User: The target is a heme-binding protein: MVDCATLAPDLALAKARTCVGFHMSSRTFKDSYVNGEGGGPKMPQALAMVTIGAAAGQAVASFPGGVLCRDGDMNVVGAIGVSGARSDEDEHCAILGAQAVGLVTEPAQSSL

The starting minibinder is: QPLEYYLDDFGHKLRIRTSPGGDAVYIDFKIKDKDGRREVSAVVFVPPPDDDDDRGASPAARLSDRARRLLPRVLRLARAVVAALRRR

Co-folded model of the target and the binder:
């Protein structure tokens, strides 16, 4: 193993790509596909999506810390992913950072 | 080649990179928390425009111009994320 500390940039990228690829925060992705909100476990579907993403070179992450960003007309303009602290702290920093520059975020409010 | 900027005197850096195909801008930076005990990584992913921006200019030239225009906003965003992390 070369360096476990270098995996945080890869995870931050995966969180951001998940947002743009699915048009949802990585928290919403977790709640929708990993936690089975609305109807029981969806872990096999989540695992398939992560596996397909890895095979296609499209990283997917199912943890909070990826925040979808929209402009004032609600067009998706990108995403920010943060990794390295607790996942709710990662998400908090991403939301506050994006909002400070005038972006509309999903999630709309930090859970902290 | 990536562009590098220092965000503060503590060695926090911001790097701006383009995707290999020129279809996205990646902006990544590392931040220490207020105690200096951990490194936090952040990535901003800006997908390519999906419409008429593809007129006549090469993909690399369009992305370089886009990255240059985005730089001031990205620097503000990066500093805001650093500030939010350090207040924790």
């Amino acid at each position: 193993m070369v360096d476990c500390a270098t995996l945080a940039p890869d995870l931050a990228l995966a969180k951001a790509r998940t947002c743009v690829g699915f048009h949802m925060s990585s928290r919403t992705f977790k709640d929708s596909y990993v936690n089975g909100e609305g109807g029981g476990p969806k872990m096999p579907q989540a695992l398939a999506m992560v596996t397909i993403g890895a095979a296609a070179g499209q990283a997917v992450a199912s943890f909070p810390g990826g925040v979808l960003c929209r402009d004032g007309d609600m067009n998706v303009v990108g995403a920010i992913g943060v990794s390295g602290a607790r996942s709710d702290e990662d998400e908090h920093c991403a939301i506050l950072g994006a909002q400070a520059v005038g972006l509309v975020t999903e999630p709309a409010q930090s859970s902290l | 080649q990536p562009l590098e900027y220092y965000l503060d005197d503590f060695g926090h850096k911001l790097r701006i990179r383009t995707s290999p195909g020129g279809d996205a801008v990646y902006i990544d930076f590392k931040i220490k928390d207020k105690d200096g005990r951990r490194e936090v990584s952040a990535v901003v992913f800006v997908p390519p425009p999906d419409d008429d921006d593809d007129r006549g200019a090469s993909p690399a030239a369009r992305l370089s111009d886009r990255a240059r225009r985005l730089l001031p906003r990205v620097l503000r965003l990066a500093r805001a994320v650093v500030a939010a992390l350090r207040r924790r």

All structures and binding effects here are computed predictions, not measurements.

Is the binder edit p.Arg38Lys predicted to compromise recognition of the target?

Advisor: No, recognition is essentially unaffected, so the starting design remains the reference. Binder loop residue Arg38 contacts target Ala85 and forms a salt bridge with Glu89. The shorter lysine only grazes target Gly84 and Ala85, suggesting the bridge is dispensable here.

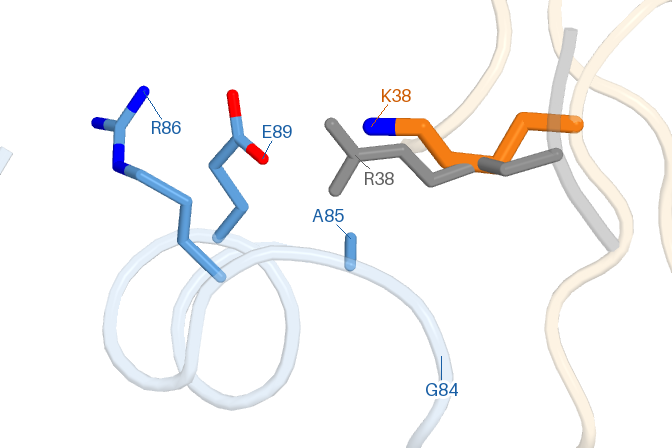
The edit p.Arg38Lys near target Ala85 and Glu89, with the old side chain gray, the new orange and target residues blue. Here and below, any dashes link polar atoms that lie close in one sampled model; only those that persist from model to model count as bonds in the text.

User: In the model, do p.Phe45Thr and p.Pro47Leu together tighten or loosen the complex?

Advisor: They tighten it, and both enter the reference. Binder Thr45 gives up phenylalanine's packing against target Arg17 and Val20 but adds a hydrogen bond to Ala79's backbone. Binder Leu47 keeps target Val20 and gains packing and a backbone hydrogen bond with Val77, plausibly extending the strand pairing. Neither edit can be credited alone.

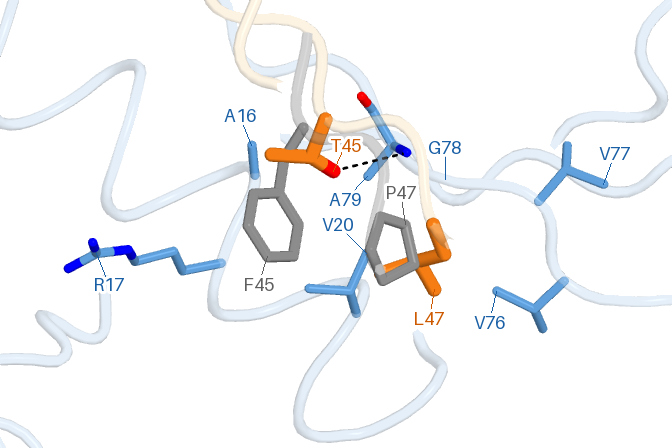
The edits p.Phe45Thr and p.Pro47Leu near target Val20, Val77 and Ala79.

User: Is the variant with p.Val40Ala and p.Thr45Phe predicted to bind worse than the reference?

Advisor: Yes, it is worse. Binder Ala40 barely reaches target Gly84, where valine packed, and binder Phe45 trades hydrogen bonds to target Ala79 for packing along Gly78 to Ile80. The binder shifts, and either edit could be responsible.

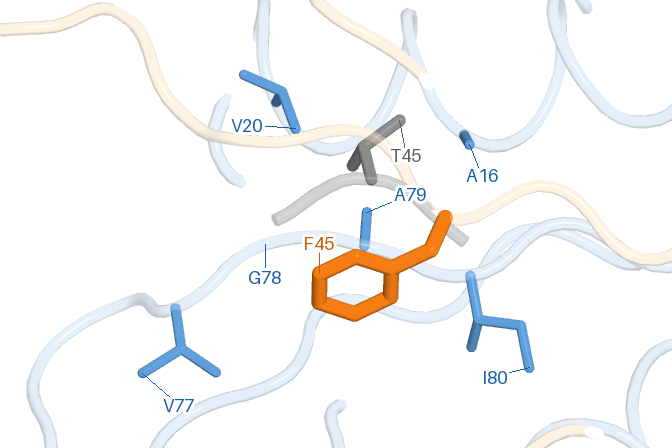
The edit p.Thr45Phe near target Gly78, Ala79 and Ile80.

User: Does p.Ser41Pro compromise predicted recognition?

Advisor: Yes, severely. Binder Ser41 rests against target Ala8 and Pro9 and pairs with Ser83's backbone. With proline, the binder cannot be placed reliably, perhaps because the ring strains its strand.

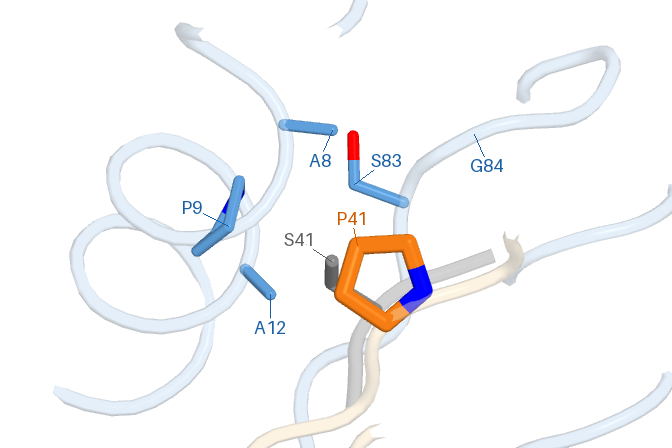
The edit p.Ser41Pro near target Ala8, Pro9 and Ser83.

User: Does p.Leu77Met tighten or loosen the modeled complex?

Advisor: Neither, so leucine stays. On the binder's helix, methionine keeps the contacts with target Gly97, Ala98 and Val101 and adds Ile80. This nonpolar patch seems to accept either hydrophobic side chain.

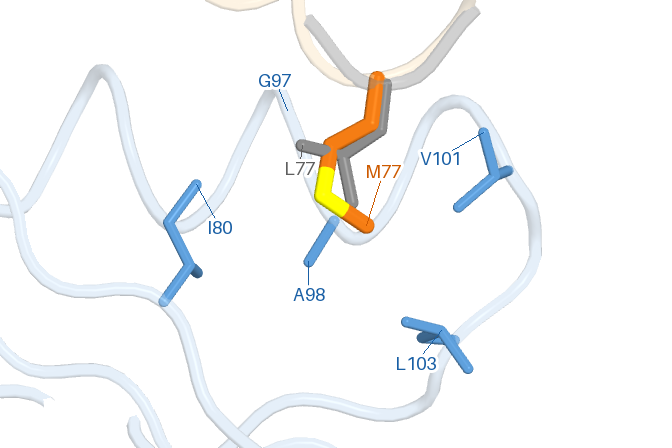
The edit p.Leu77Met near target Ile80, Gly97 and Val101.

User: Is the p.Leu85Phe variant expected to bind worse than the reference?

Advisor: No, it is about equivalent and is not kept. Both side chains meet target Cys93 from the binder's helix. Elsewhere, contact with target Val101 is gained, while contacts with Leu96 and Leu112 are lost.

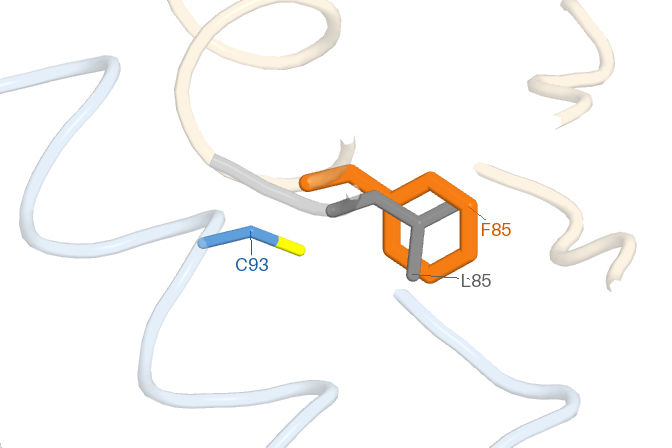
The edit p.Leu85Phe beside target Cys93.

User: Do p.Thr45Phe and p.Arg88Tyr together compromise predicted recognition?

Advisor: Yes, recognition is compromised. Binder Tyr88 removes a positive charge near target Arg86 and hydrogen-bonds to His92, but binder Phe45 again loses the bonds to target Ala79, and the binder shifts. The repetition points toward phenylalanine without isolating it.

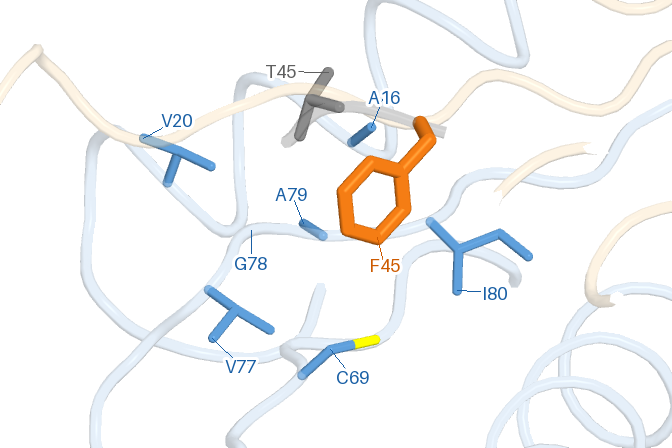
The edit p.Thr45Phe near target Gly78, Ala79 and Ile80.

User: In the model, do p.Glu39Arg and p.Leu77His tighten or loosen the complex?

Advisor: They loosen it greatly. The binder moves, its Arg39 reaching target Ala5 and its His77 leaving target Gly97, Ala98 and Val101 for Ala100. A polar ring may suit that patch poorly, though the charge reversal could also contribute.

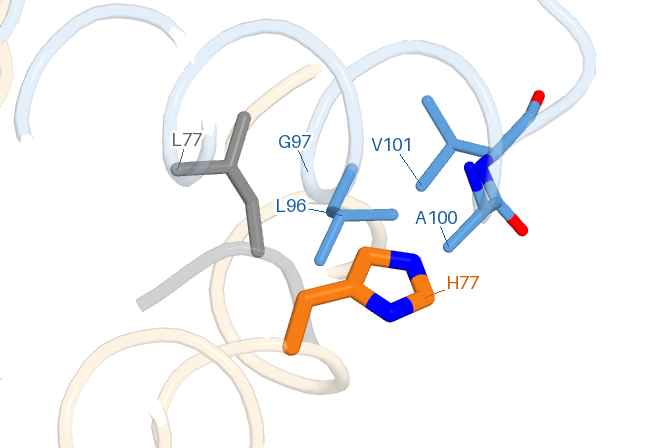
The edit p.Leu77His near target Gly97, Ala100 and Val101, with the old binder overlaid on the new pose.

User: Is the p.Thr18Arg variant predicted to bind worse than the reference?

Advisor: No, it is better and becomes the reference. Neither residue at this binder strand position touches the target steadily. Binder Arg76 gains contact with target Val101, so the benefit may be indirect.

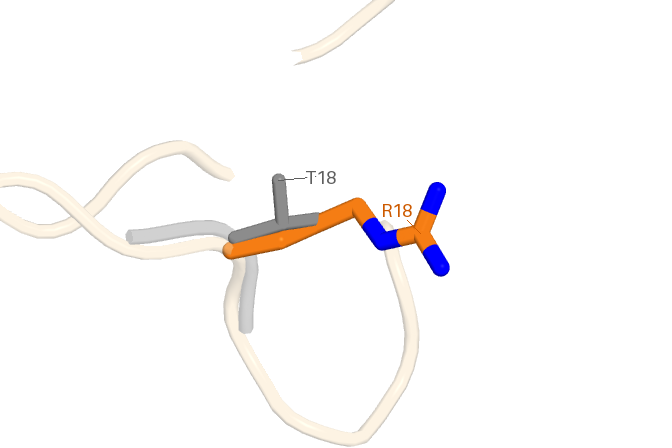
The edit p.Thr18Arg, with no target residue close enough to draw.

User: Does p.Val43Leu compromise recognition in the model?

Advisor: Yes, severely. Binder Val43 sits against target Ala12 and Leu13 while pairing with Gly81's backbone. Leucine leaves no dependable binding arrangement; its shape may fit this strand site poorly.

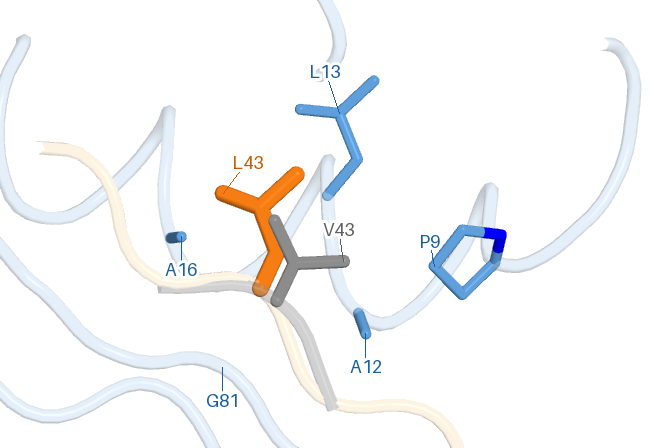
The edit p.Val43Leu near target Ala12, Leu13 and Gly81.

User: Does p.Val43His tighten or loosen the modeled complex?

Advisor: It tightens the complex and joins the reference. Histidine keeps valine's contacts with target Ala12, Leu13 and Gly81, so these don't explain the gain. Perhaps a flat ring fits against the target helix where leucine's forked tip cannot.

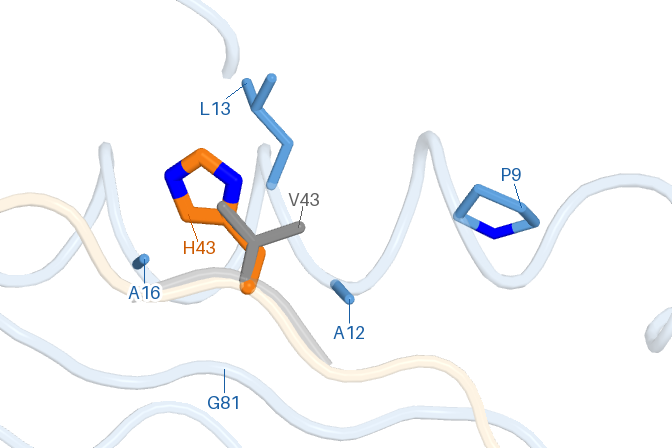
The edit p.Val43His near target Ala12, Leu13 and Gly81.

User: Is the variant with p.His43Val and p.Arg73Lys expected to bind worse than the reference?

Advisor: Yes, it is worse. Binder position 43 keeps its partners, while binder Lys73 loses arginine's hydrogen bond to the backbone of target Val101. The previous trial suggests valine accounts for some of the loss, leaving lysine's share uncertain.

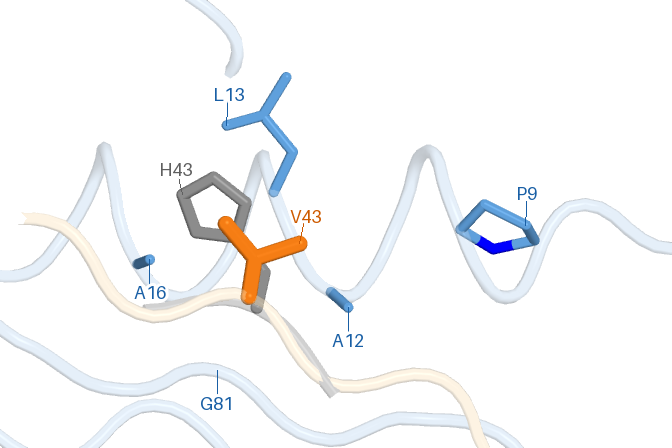
The edit p.His43Val near target Ala12, Leu13 and Gly81.

User: Do p.Arg38Phe and p.Leu47Asp compromise predicted recognition?

Advisor: Yes, greatly. Binder Phe38 exchanges the salt bridge to target Glu89 for packing against Gly84 and Ala85. Binder Asp47 lets go of target Val20 and Val77, and the binder repositions. A carboxylate probably suits those valines badly, although the edits aren't separated.

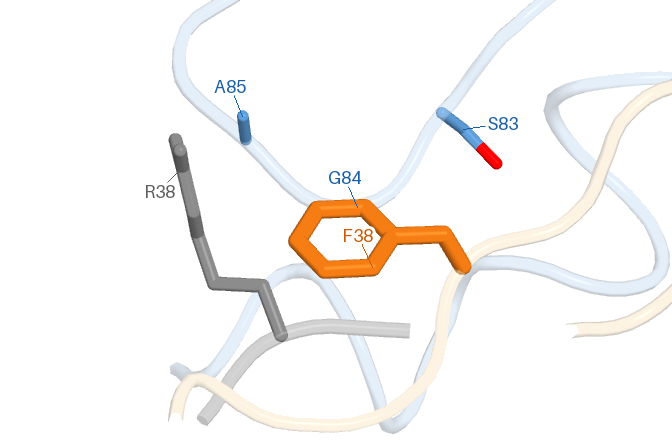
The edit p.Arg38Phe near target Gly84 and Ala85, with the old binder overlaid on the new pose.

User: On the current reference, does p.Ser41Pro tighten or loosen the modeled complex?

Advisor: It loosens it. This time proline retains the contacts with target Ala8, Pro9 and Ser83, though binder Arg38 loses its bridge to target Glu89. Proline's rigidity and missing amide hydrogen may disfavor it in this strand in both settings.

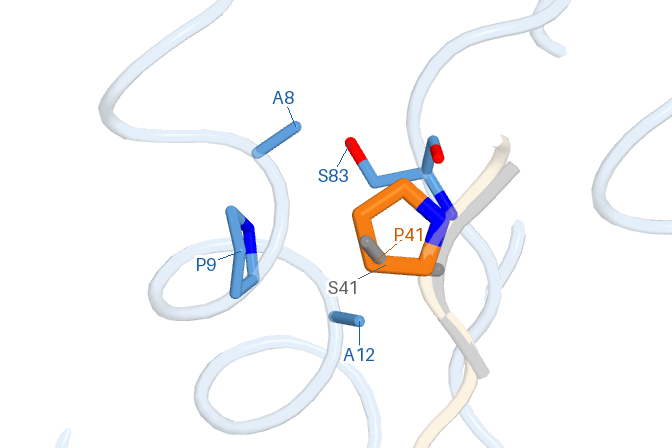
The edit p.Ser41Pro near target Ala8, Pro9 and Ser83.

User: Is the p.Arg37Val variant predicted to bind worse than the reference?

Advisor: Yes, far worse. Neither side chain in this binder loop makes lasting contact with the target, so the contacts leave the loss unexplained.

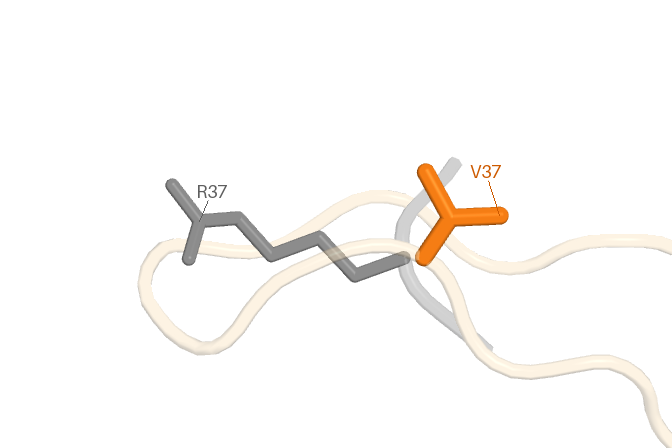
The edit p.Arg37Val, with no target residue close enough to draw.

User: Does p.Ala84Trp compromise predicted recognition?

Advisor: Yes, it does. Binder Ala84 nestles against target Cys93 and Leu96. Tryptophan loses target Leu96 while reaching Glu89 and hydrogen-bonding to His92. Despite the new contacts, its bulk may keep the helices from sitting snugly.

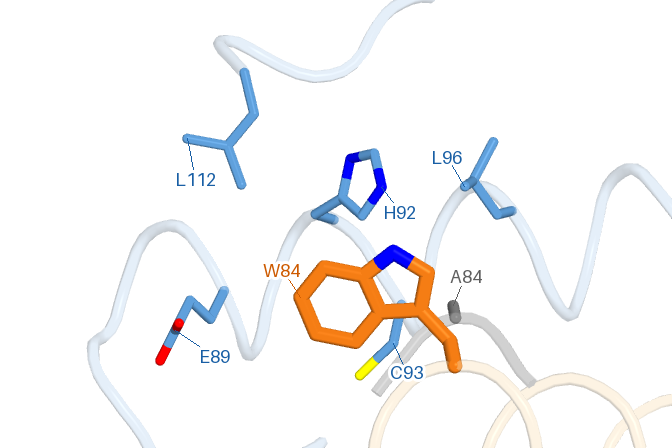
The edit p.Ala84Trp near target His92, Cys93 and Leu96.

User: Does p.Val81Ala tighten or loosen the modeled complex?

Advisor: It loosens it. Binder Val81 only brushes target Ile80, Cys93 and Gly97. Alanine packs against that cysteine, but binder Ala84 loses it, and binder Tyr26 loses its hydrogen bond to target Arg17. Valine may help position the binder's helix.

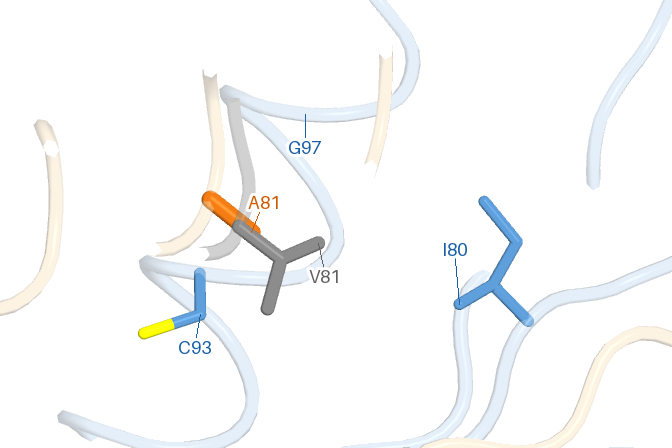
The edit p.Val81Ala near target Ile80, Cys93 and Gly97.

User: Which design is best overall?

Advisor: The one carrying p.Thr18Arg, p.Val43His, p.Phe45Thr and p.Pro47Leu, which has a confidently modeled interface and is predicted to bind far better than the start: QPLEYYLDDFGHKLRIRRSPGGDAVYIDFKIKDKDGRREVSAHVTVLPPDDDDDRGASPAARLSDRARRLLPRVLRLARAVVAALRRR

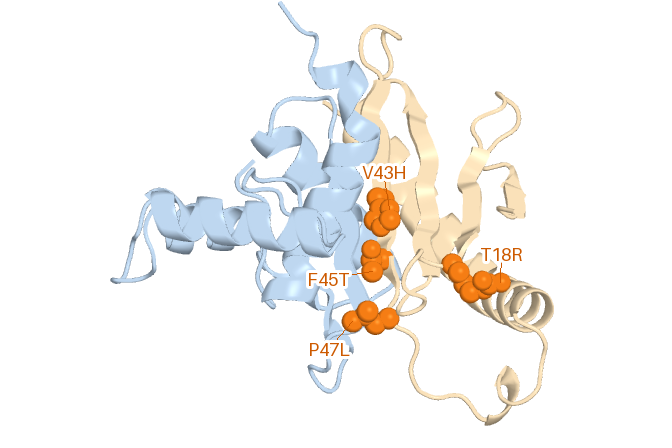
The final complex, with the target pale blue, the binder pale orange and side chains that differ from the start as orange spheres.

User: What does this target want from a binder?

Advisor: The predictions favor backbone pairing from binder positions 41, 43, 45 and 47 to target Ser83, Gly81, Ala79 and Val77. Along that stretch they prefer serine at 41, histidine at 43, and threonine at 45 together with hydrophobic leucine at 47.

On the binder's helix, they favor leucine or methionine at 77, valine at 81, small alanine at 84, and leucine or phenylalanine at 85. Arginine is preferred at binder positions 18 and 37 despite making no steady contact, while 38 accepts arginine or lysine. Binder Asp23 and Tyr26 engage target Arg17, though no alternatives are tried.

In the binder, the predictions disfavor valine at 37, proline at 41, leucine at 43, alanine at 81 and tryptophan at 84. Less certainly, because the evidence comes from paired edits, they argue against restoring phenylalanine at 45 or placing aspartate at 47 or histidine at 77 against the target's nonpolar patches.